# Substitutions in a minibinder against a LysR-family regulator

The starting design is a 67-residue minibinder that lays two helices across a largely helical, leucine-rich surface of its target, a LysR-family transcriptional regulator from Acidobacteriaceae. All structures and binding outcomes here are computed, not measured.

Target sequence: MDMRWKHLRQADLNLLVAFAIFAEELSITAAGERLFLSQPAASRTLQRLQTLFNDDLLIRGAGGYQLTPAGVRLQAELNRLLPQLDGLLGHPSFDPASEEASFRLSGPDNVCSALCPLLCQELLPSAPHVDLNFVPWSETRIGDLDRGRLDIALSNDDVLIPSHLRAQALYQERWHCIVWRGNRLPARLSLEQYLAAEHIMVSTLDSVQTIPDKRLAALGKTRRSALRLPYFGTALECLPHTKLILTATSSMARIARTNPELRVIAAPSEVTPFSFQAIWHPRLNSDPAQLWLRQHIFRLGEKLQRSLGAKG

Starting design: SDGLTPEEKKKRRELNAKQAEFFAEFFEWADRIGEKVIAKGDPELVKRHDELIGELVEVNLREMKPF

On the binder's first helix, Phe22 and Phe26 meet target Leu16, while Trp29 and Ile33 rest against target Leu8 and Leu85. The second helix covers target Leu81, Leu85 and Leu88. Salt bridges to target Asp12, Arg48, Asp55, Arg73, Glu77 and Arg80 accompany this hydrophobic core. Each mutant is made from the running best, initially the starting design.

## 1. Leucine 52 to histidine

Our model estimates that changing binder leucine 52 to histidine greatly diminishes binding. The leucine, on the second helix, lies against target Gln84, Leu85 and Leu88, whereas the mutant has no reliable bound position. A polar imidazole probably suits this mostly nonpolar patch poorly, and leucine stays.

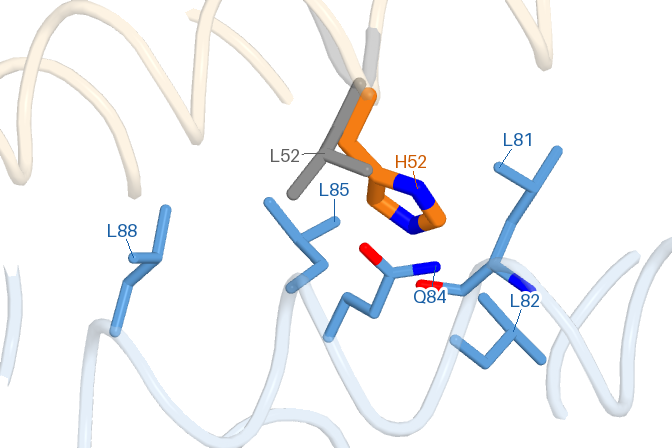
Binder leucine 52 (gray) to histidine (orange), overlaid on the earlier pose, with target Leu81, Gln84, Leu85 and Leu88 in blue. Dashes in these pictures mark polar contacts in a single prediction; only those that persist from model to model count as bonds in the text.

## 2. Arginine 32 to lysine

Arginine 32 to lysine on the binder sends predicted binding far below the running best. Arg32, on the first helix, forms a salt bridge with target Asp12; the mutant cannot be placed with confidence. Lysine keeps the charge, so arginine's reach or hydrogen-bonding geometry may matter. Arginine is retained.

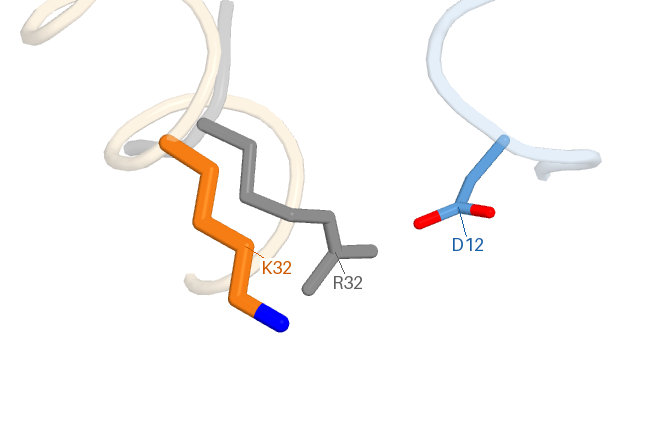
Arginine 32 to lysine, overlaid on the earlier pose beside target Asp12.

## 3. Lysine 36 to leucine

Lysine 36 to leucine, placed in the running best, seems highly unfavorable to modelled binding. This first-helix lysine leans on target Leu89, a plausible partner for leucine too, yet no dependable complex emerges. The contacts do not explain the loss, and the substitution is dropped.

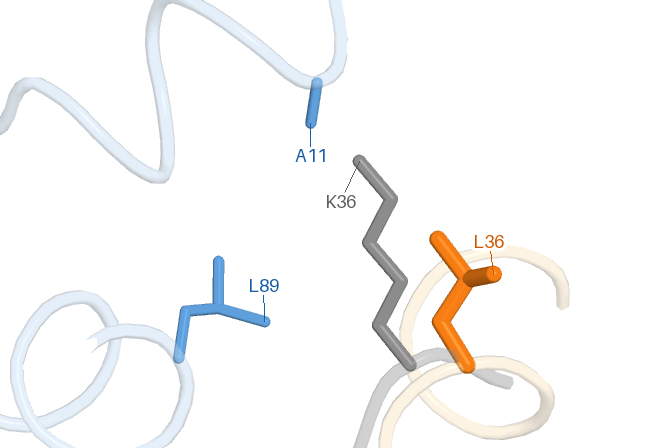
Lysine 36 to leucine, overlaid on the earlier pose near target Ala11 and Leu89.

## 4. Lysine 40 to histidine

The model estimates that lysine 40 to histidine sharply weakens binding. At the end of the binder's first helix, Lys40 touches target Leu89 and hydrogen-bonds to the target backbone at Leu89 and His91. The shorter histidine may not reach those groups, although the mutant's placement is uncertain. Lysine remains.

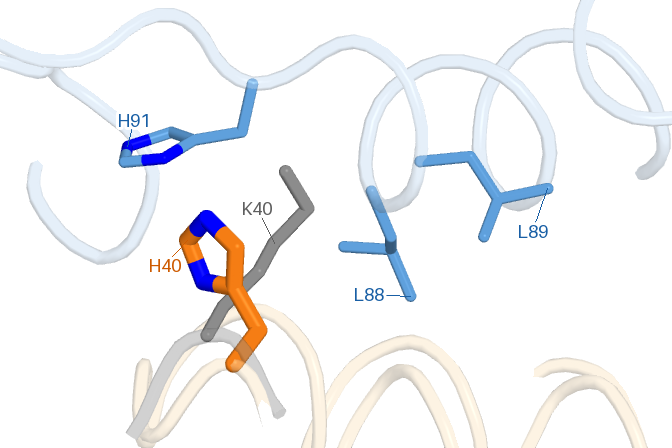
Lysine 40 to histidine, overlaid on the earlier pose with target Leu88, Leu89 and His91.

## 5. Glutamate 55 to alanine

With glutamate 55 to alanine on the binder, predicted binding falls steeply against the running best. The second-helix glutamate pairs with target Arg80 and lies along target Leu81. Alanine lacks both the charge and the length, which may be why no convincing complex forms. Glutamate is kept.

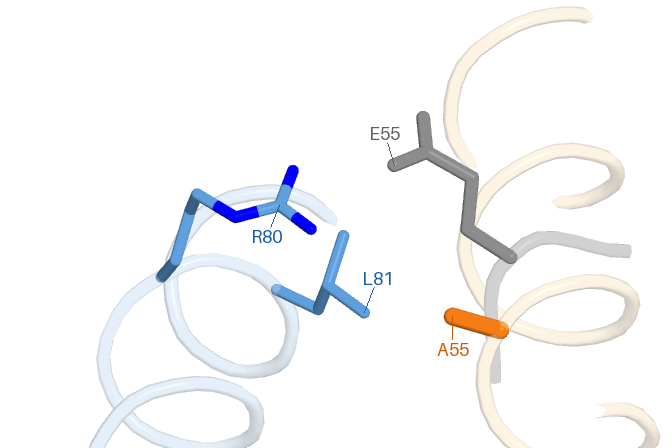
Glutamate 55 to alanine, overlaid on the earlier pose beside target Arg80 and Leu81.

## 6. Leucine 45 to tyrosine

Leucine 45 to tyrosine appears strongly unfavorable to computed binding. Binder Leu45, early in the second helix, contacts target His91, while the mutant has no well-defined position on the target. The hydroxyl may be hard to accommodate, or this design may simply be easy to unsettle. The running best is unchanged.

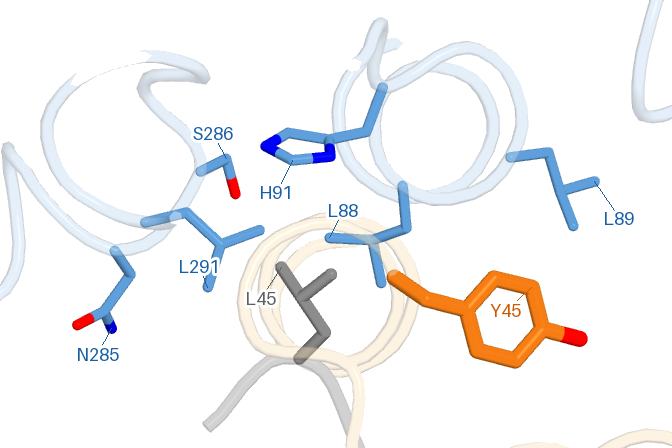
Leucine 45 to tyrosine, overlaid on the earlier pose near target Leu88, His91 and Leu291.

## 7. Phenylalanine 26 to methionine

Our model predicts that phenylalanine 26 to methionine greatly reduces binding. The first-helix ring covers target Leu16, and without it the binder's placement becomes unreliable. A flat, rigid side chain plausibly covers this leucine better than a flexible one. Phenylalanine stays.

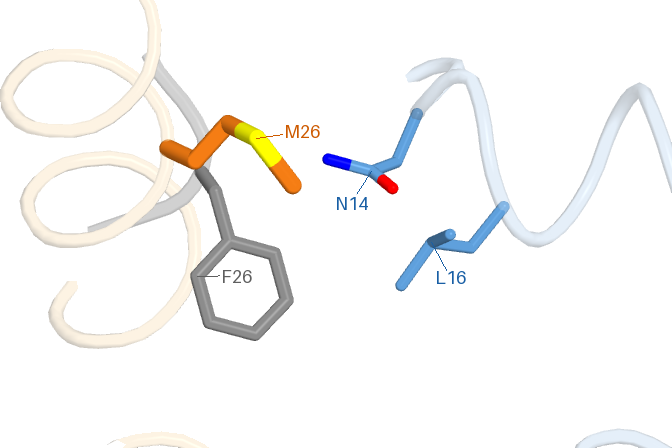
Phenylalanine 26 to methionine, overlaid on the earlier pose with target Asn14 and Leu16.

## 8. Lysine 65 to phenylalanine

Lysine 65 to phenylalanine on the binder leaves expected binding far below the running best. In the binder's C-terminal loop, Lys65 forms a salt bridge with target Asp55 but sits near the like-charged target Arg73. Losing the bridge may outweigh any relief from repulsion, though the mutant gives no trustworthy structure to check. It is set aside.

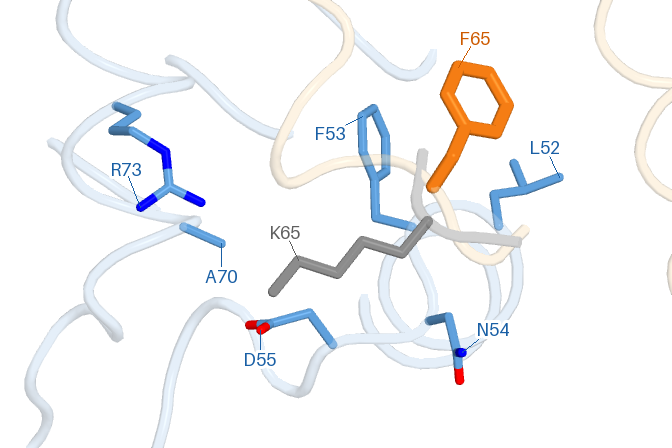
Lysine 65 to phenylalanine, overlaid on the earlier pose near target Phe53, Asp55 and Arg73.

## 9. Isoleucine 33 to tyrosine

In the running best, isoleucine 33 to tyrosine seems very unfavorable to predicted binding. This first-helix isoleucine nestles among target Leu8, Ala11, Leu85 and Leu89; the mutant finds no secure arrangement. Tyrosine is probably too large or too polar for that nonpolar space, and isoleucine is retained.

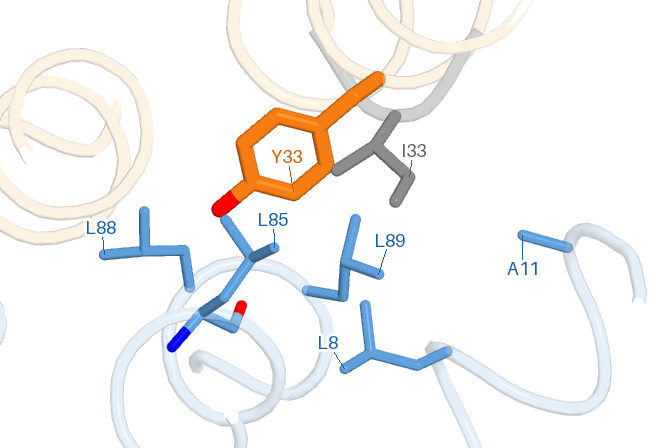
Isoleucine 33 to tyrosine, overlaid on the earlier pose among target Leu8, Ala11, Leu85 and Leu89.

## 10. Glycine 41 to glutamate

The model estimates that glycine 41 to glutamate severely diminishes binding, so glycine stays. Gly41 lies in the loop between the binder's helices and makes no persistent target contact, yet the mutant cannot be reliably positioned. The turn may need glycine's backbone freedom. Alternatively, the starting design may be marginal enough that many changes disrupt its predicted complex, a caution that also applies to the preceding explanations.

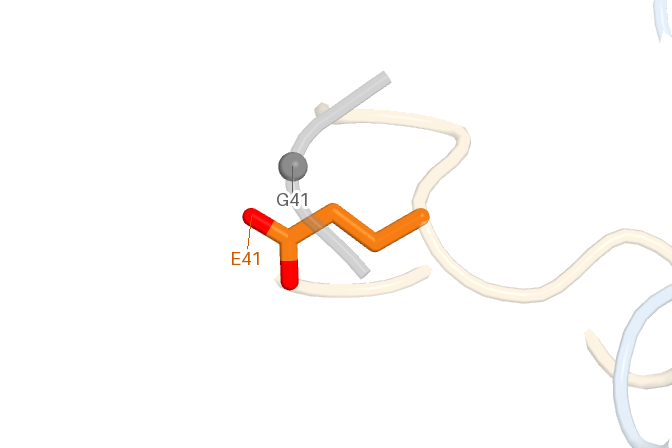
Glycine 41 to glutamate, overlaid on the earlier pose, with no target residue near enough to draw.

## 11. Asparagine 60 to methionine

Asparagine 60 to methionine on the binder raises predicted binding above the running best. Both side chains contact target Leu16 from the second helix, so the partner is the same but the chemistry differs. A nonpolar thioether likely matches the leucine better than an amide, which is costly to remove from water. This mutant becomes the running best.

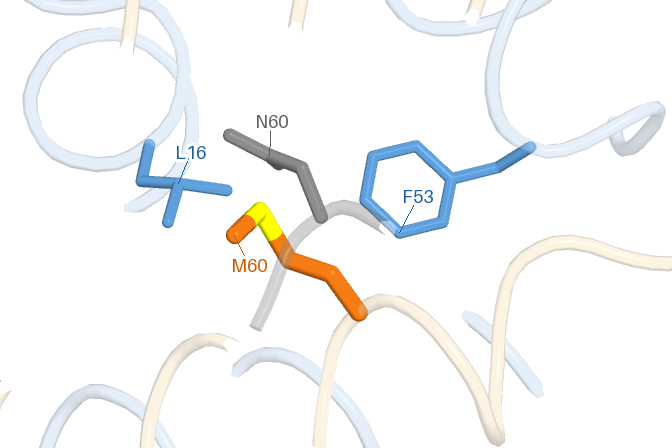
Asparagine 60 to methionine, with target Leu16 and Phe53.

## 12. Leucine 45 to phenylalanine

Leucine 45 to phenylalanine, placed in the running best, seems to matter little for predicted binding. The ring keeps the contact with target His91 and adds target Leu88, while binder Lys18 picks up target Thr51. These additions bring no clear benefit, and leucine stays.

An aromatic ring is therefore tolerated here. The contrast with tyrosine could reflect the missing hydroxyl or the support of binder Met60, which the tyrosine mutant lacks; the two explanations cannot be separated.

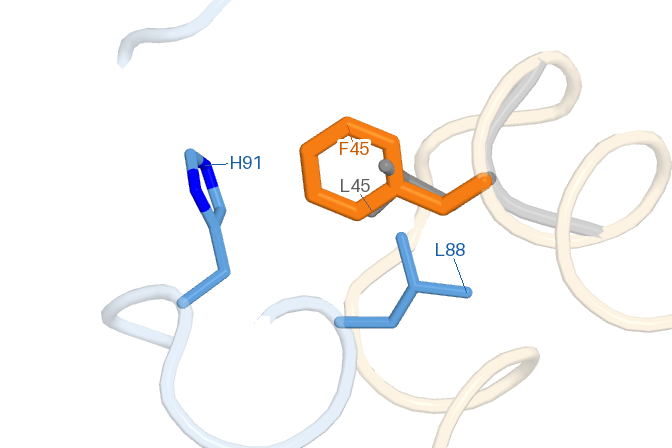
Leucine 45 to phenylalanine near target Leu88 and His91, with the earlier binder overlaid on the new pose.

## 13. Glutamine 19 to arginine

Our model estimates that glutamine 19 to arginine boosts binding. The first-helix glutamine hydrogen-bonds to the backbone of target Leu52, and arginine keeps that bond while also lying against the leucine. Elsewhere, binder Glu63 settles against target Arg73. Binder Lys65 gains a backbone-to-backbone hydrogen bond with target Phe53, presses against target Asp55 and no longer sits close to the charge of target Arg73.

Contacts between binder Phe22 and target Leu16, and between binder Lys40 and target His91, are lost. The closer fit of the arginine and the binder's tail plausibly outweighs these losses. Arg19 is carried forward with Met60.

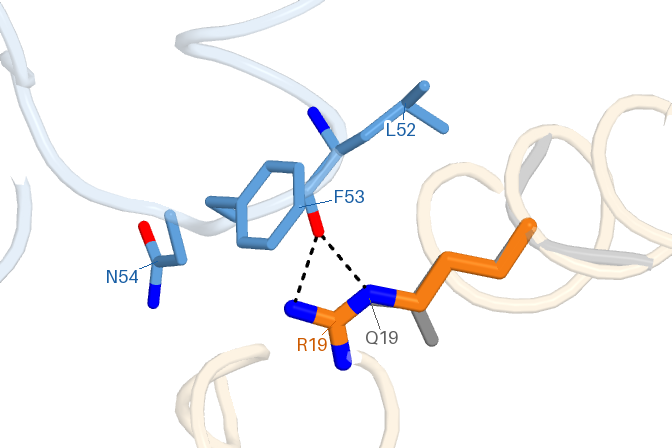
Glutamine 19 to arginine near target Leu52, Phe53 and Asn54, with the earlier binder overlaid on the new pose.

## 14. Arginine 19 to asparagine

With arginine 19 to asparagine on the binder, predicted binding drops below the running best. Asparagine only grazes target Leu52 and loses the hydrogen bond to its backbone. Binder Glu63 and Lys65 also give up their close packing against target Arg73 and Asp55, and the backbone bond to target Phe53 disappears.

Binder Lys18, Phe22 and Ile33 gain contacts with target Thr51, Leu16 and Leu85, respectively, without making up the difference. Because glutamine and arginine both reach the target backbone, asparagine is probably too short. Arginine is kept.

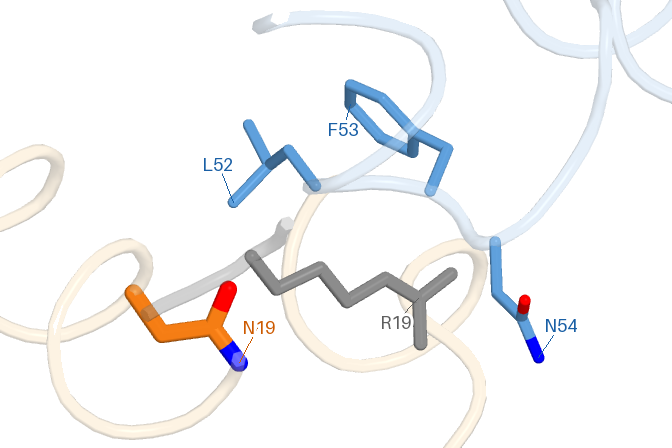
Arginine 19 to asparagine, with target Leu52, Phe53 and Asn54.

## The final design and the target's preferences

The best design overall combines asparagine 60 to methionine with glutamine 19 to arginine. Its interface is modelled with confidence, and it is predicted to bind far better than the starting design.

Final design: SDGLTPEEKKKRRELNAKRAEFFAEFFEWADRIGEKVIAKGDPELVKRHDELIGELVEVMLREMKPF

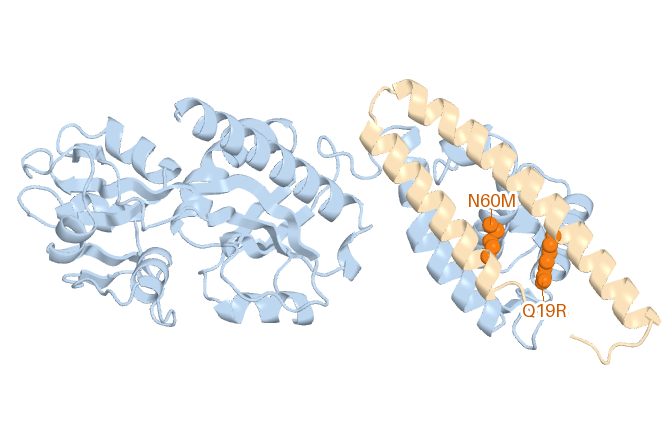
The final complex, with the target pale blue, the binder pale orange, and binder Arg19 and Met60 as orange spheres.

The predictions favor a binder that covers the target's leucines with well-fitted nonpolar side chains. Binder Phe26 and Met60 meet target Leu16, binder Ile33 meets target Leu8 and Leu89, and binder Leu52 meets target Leu85. Binder Phe22, Trp29, Leu56 and Met64 extend this surface, although their contributions are untested.

Around that core, the predictions favor long, charged side chains. Binder Arg19 and Lys40 reach the target backbone, while binder Arg32, Glu55 and Lys65 pair with target Asp12, Arg80 and Asp55, respectively. Binder position 45 accepts leucine or, with Met60 present, phenylalanine.

The predictions disfavor polar rings at binder positions 33 and 52, methionine at 26, shortening the side chains that reach the target backbone, and altering the tested salt bridges. Leucine at 36, glutamate at 41 and tyrosine at 45 also fare poorly, for less clear reasons. All the large losses arise in the starting design and lack a dependable structure, so they indicate what to avoid in that design more firmly than they explain why.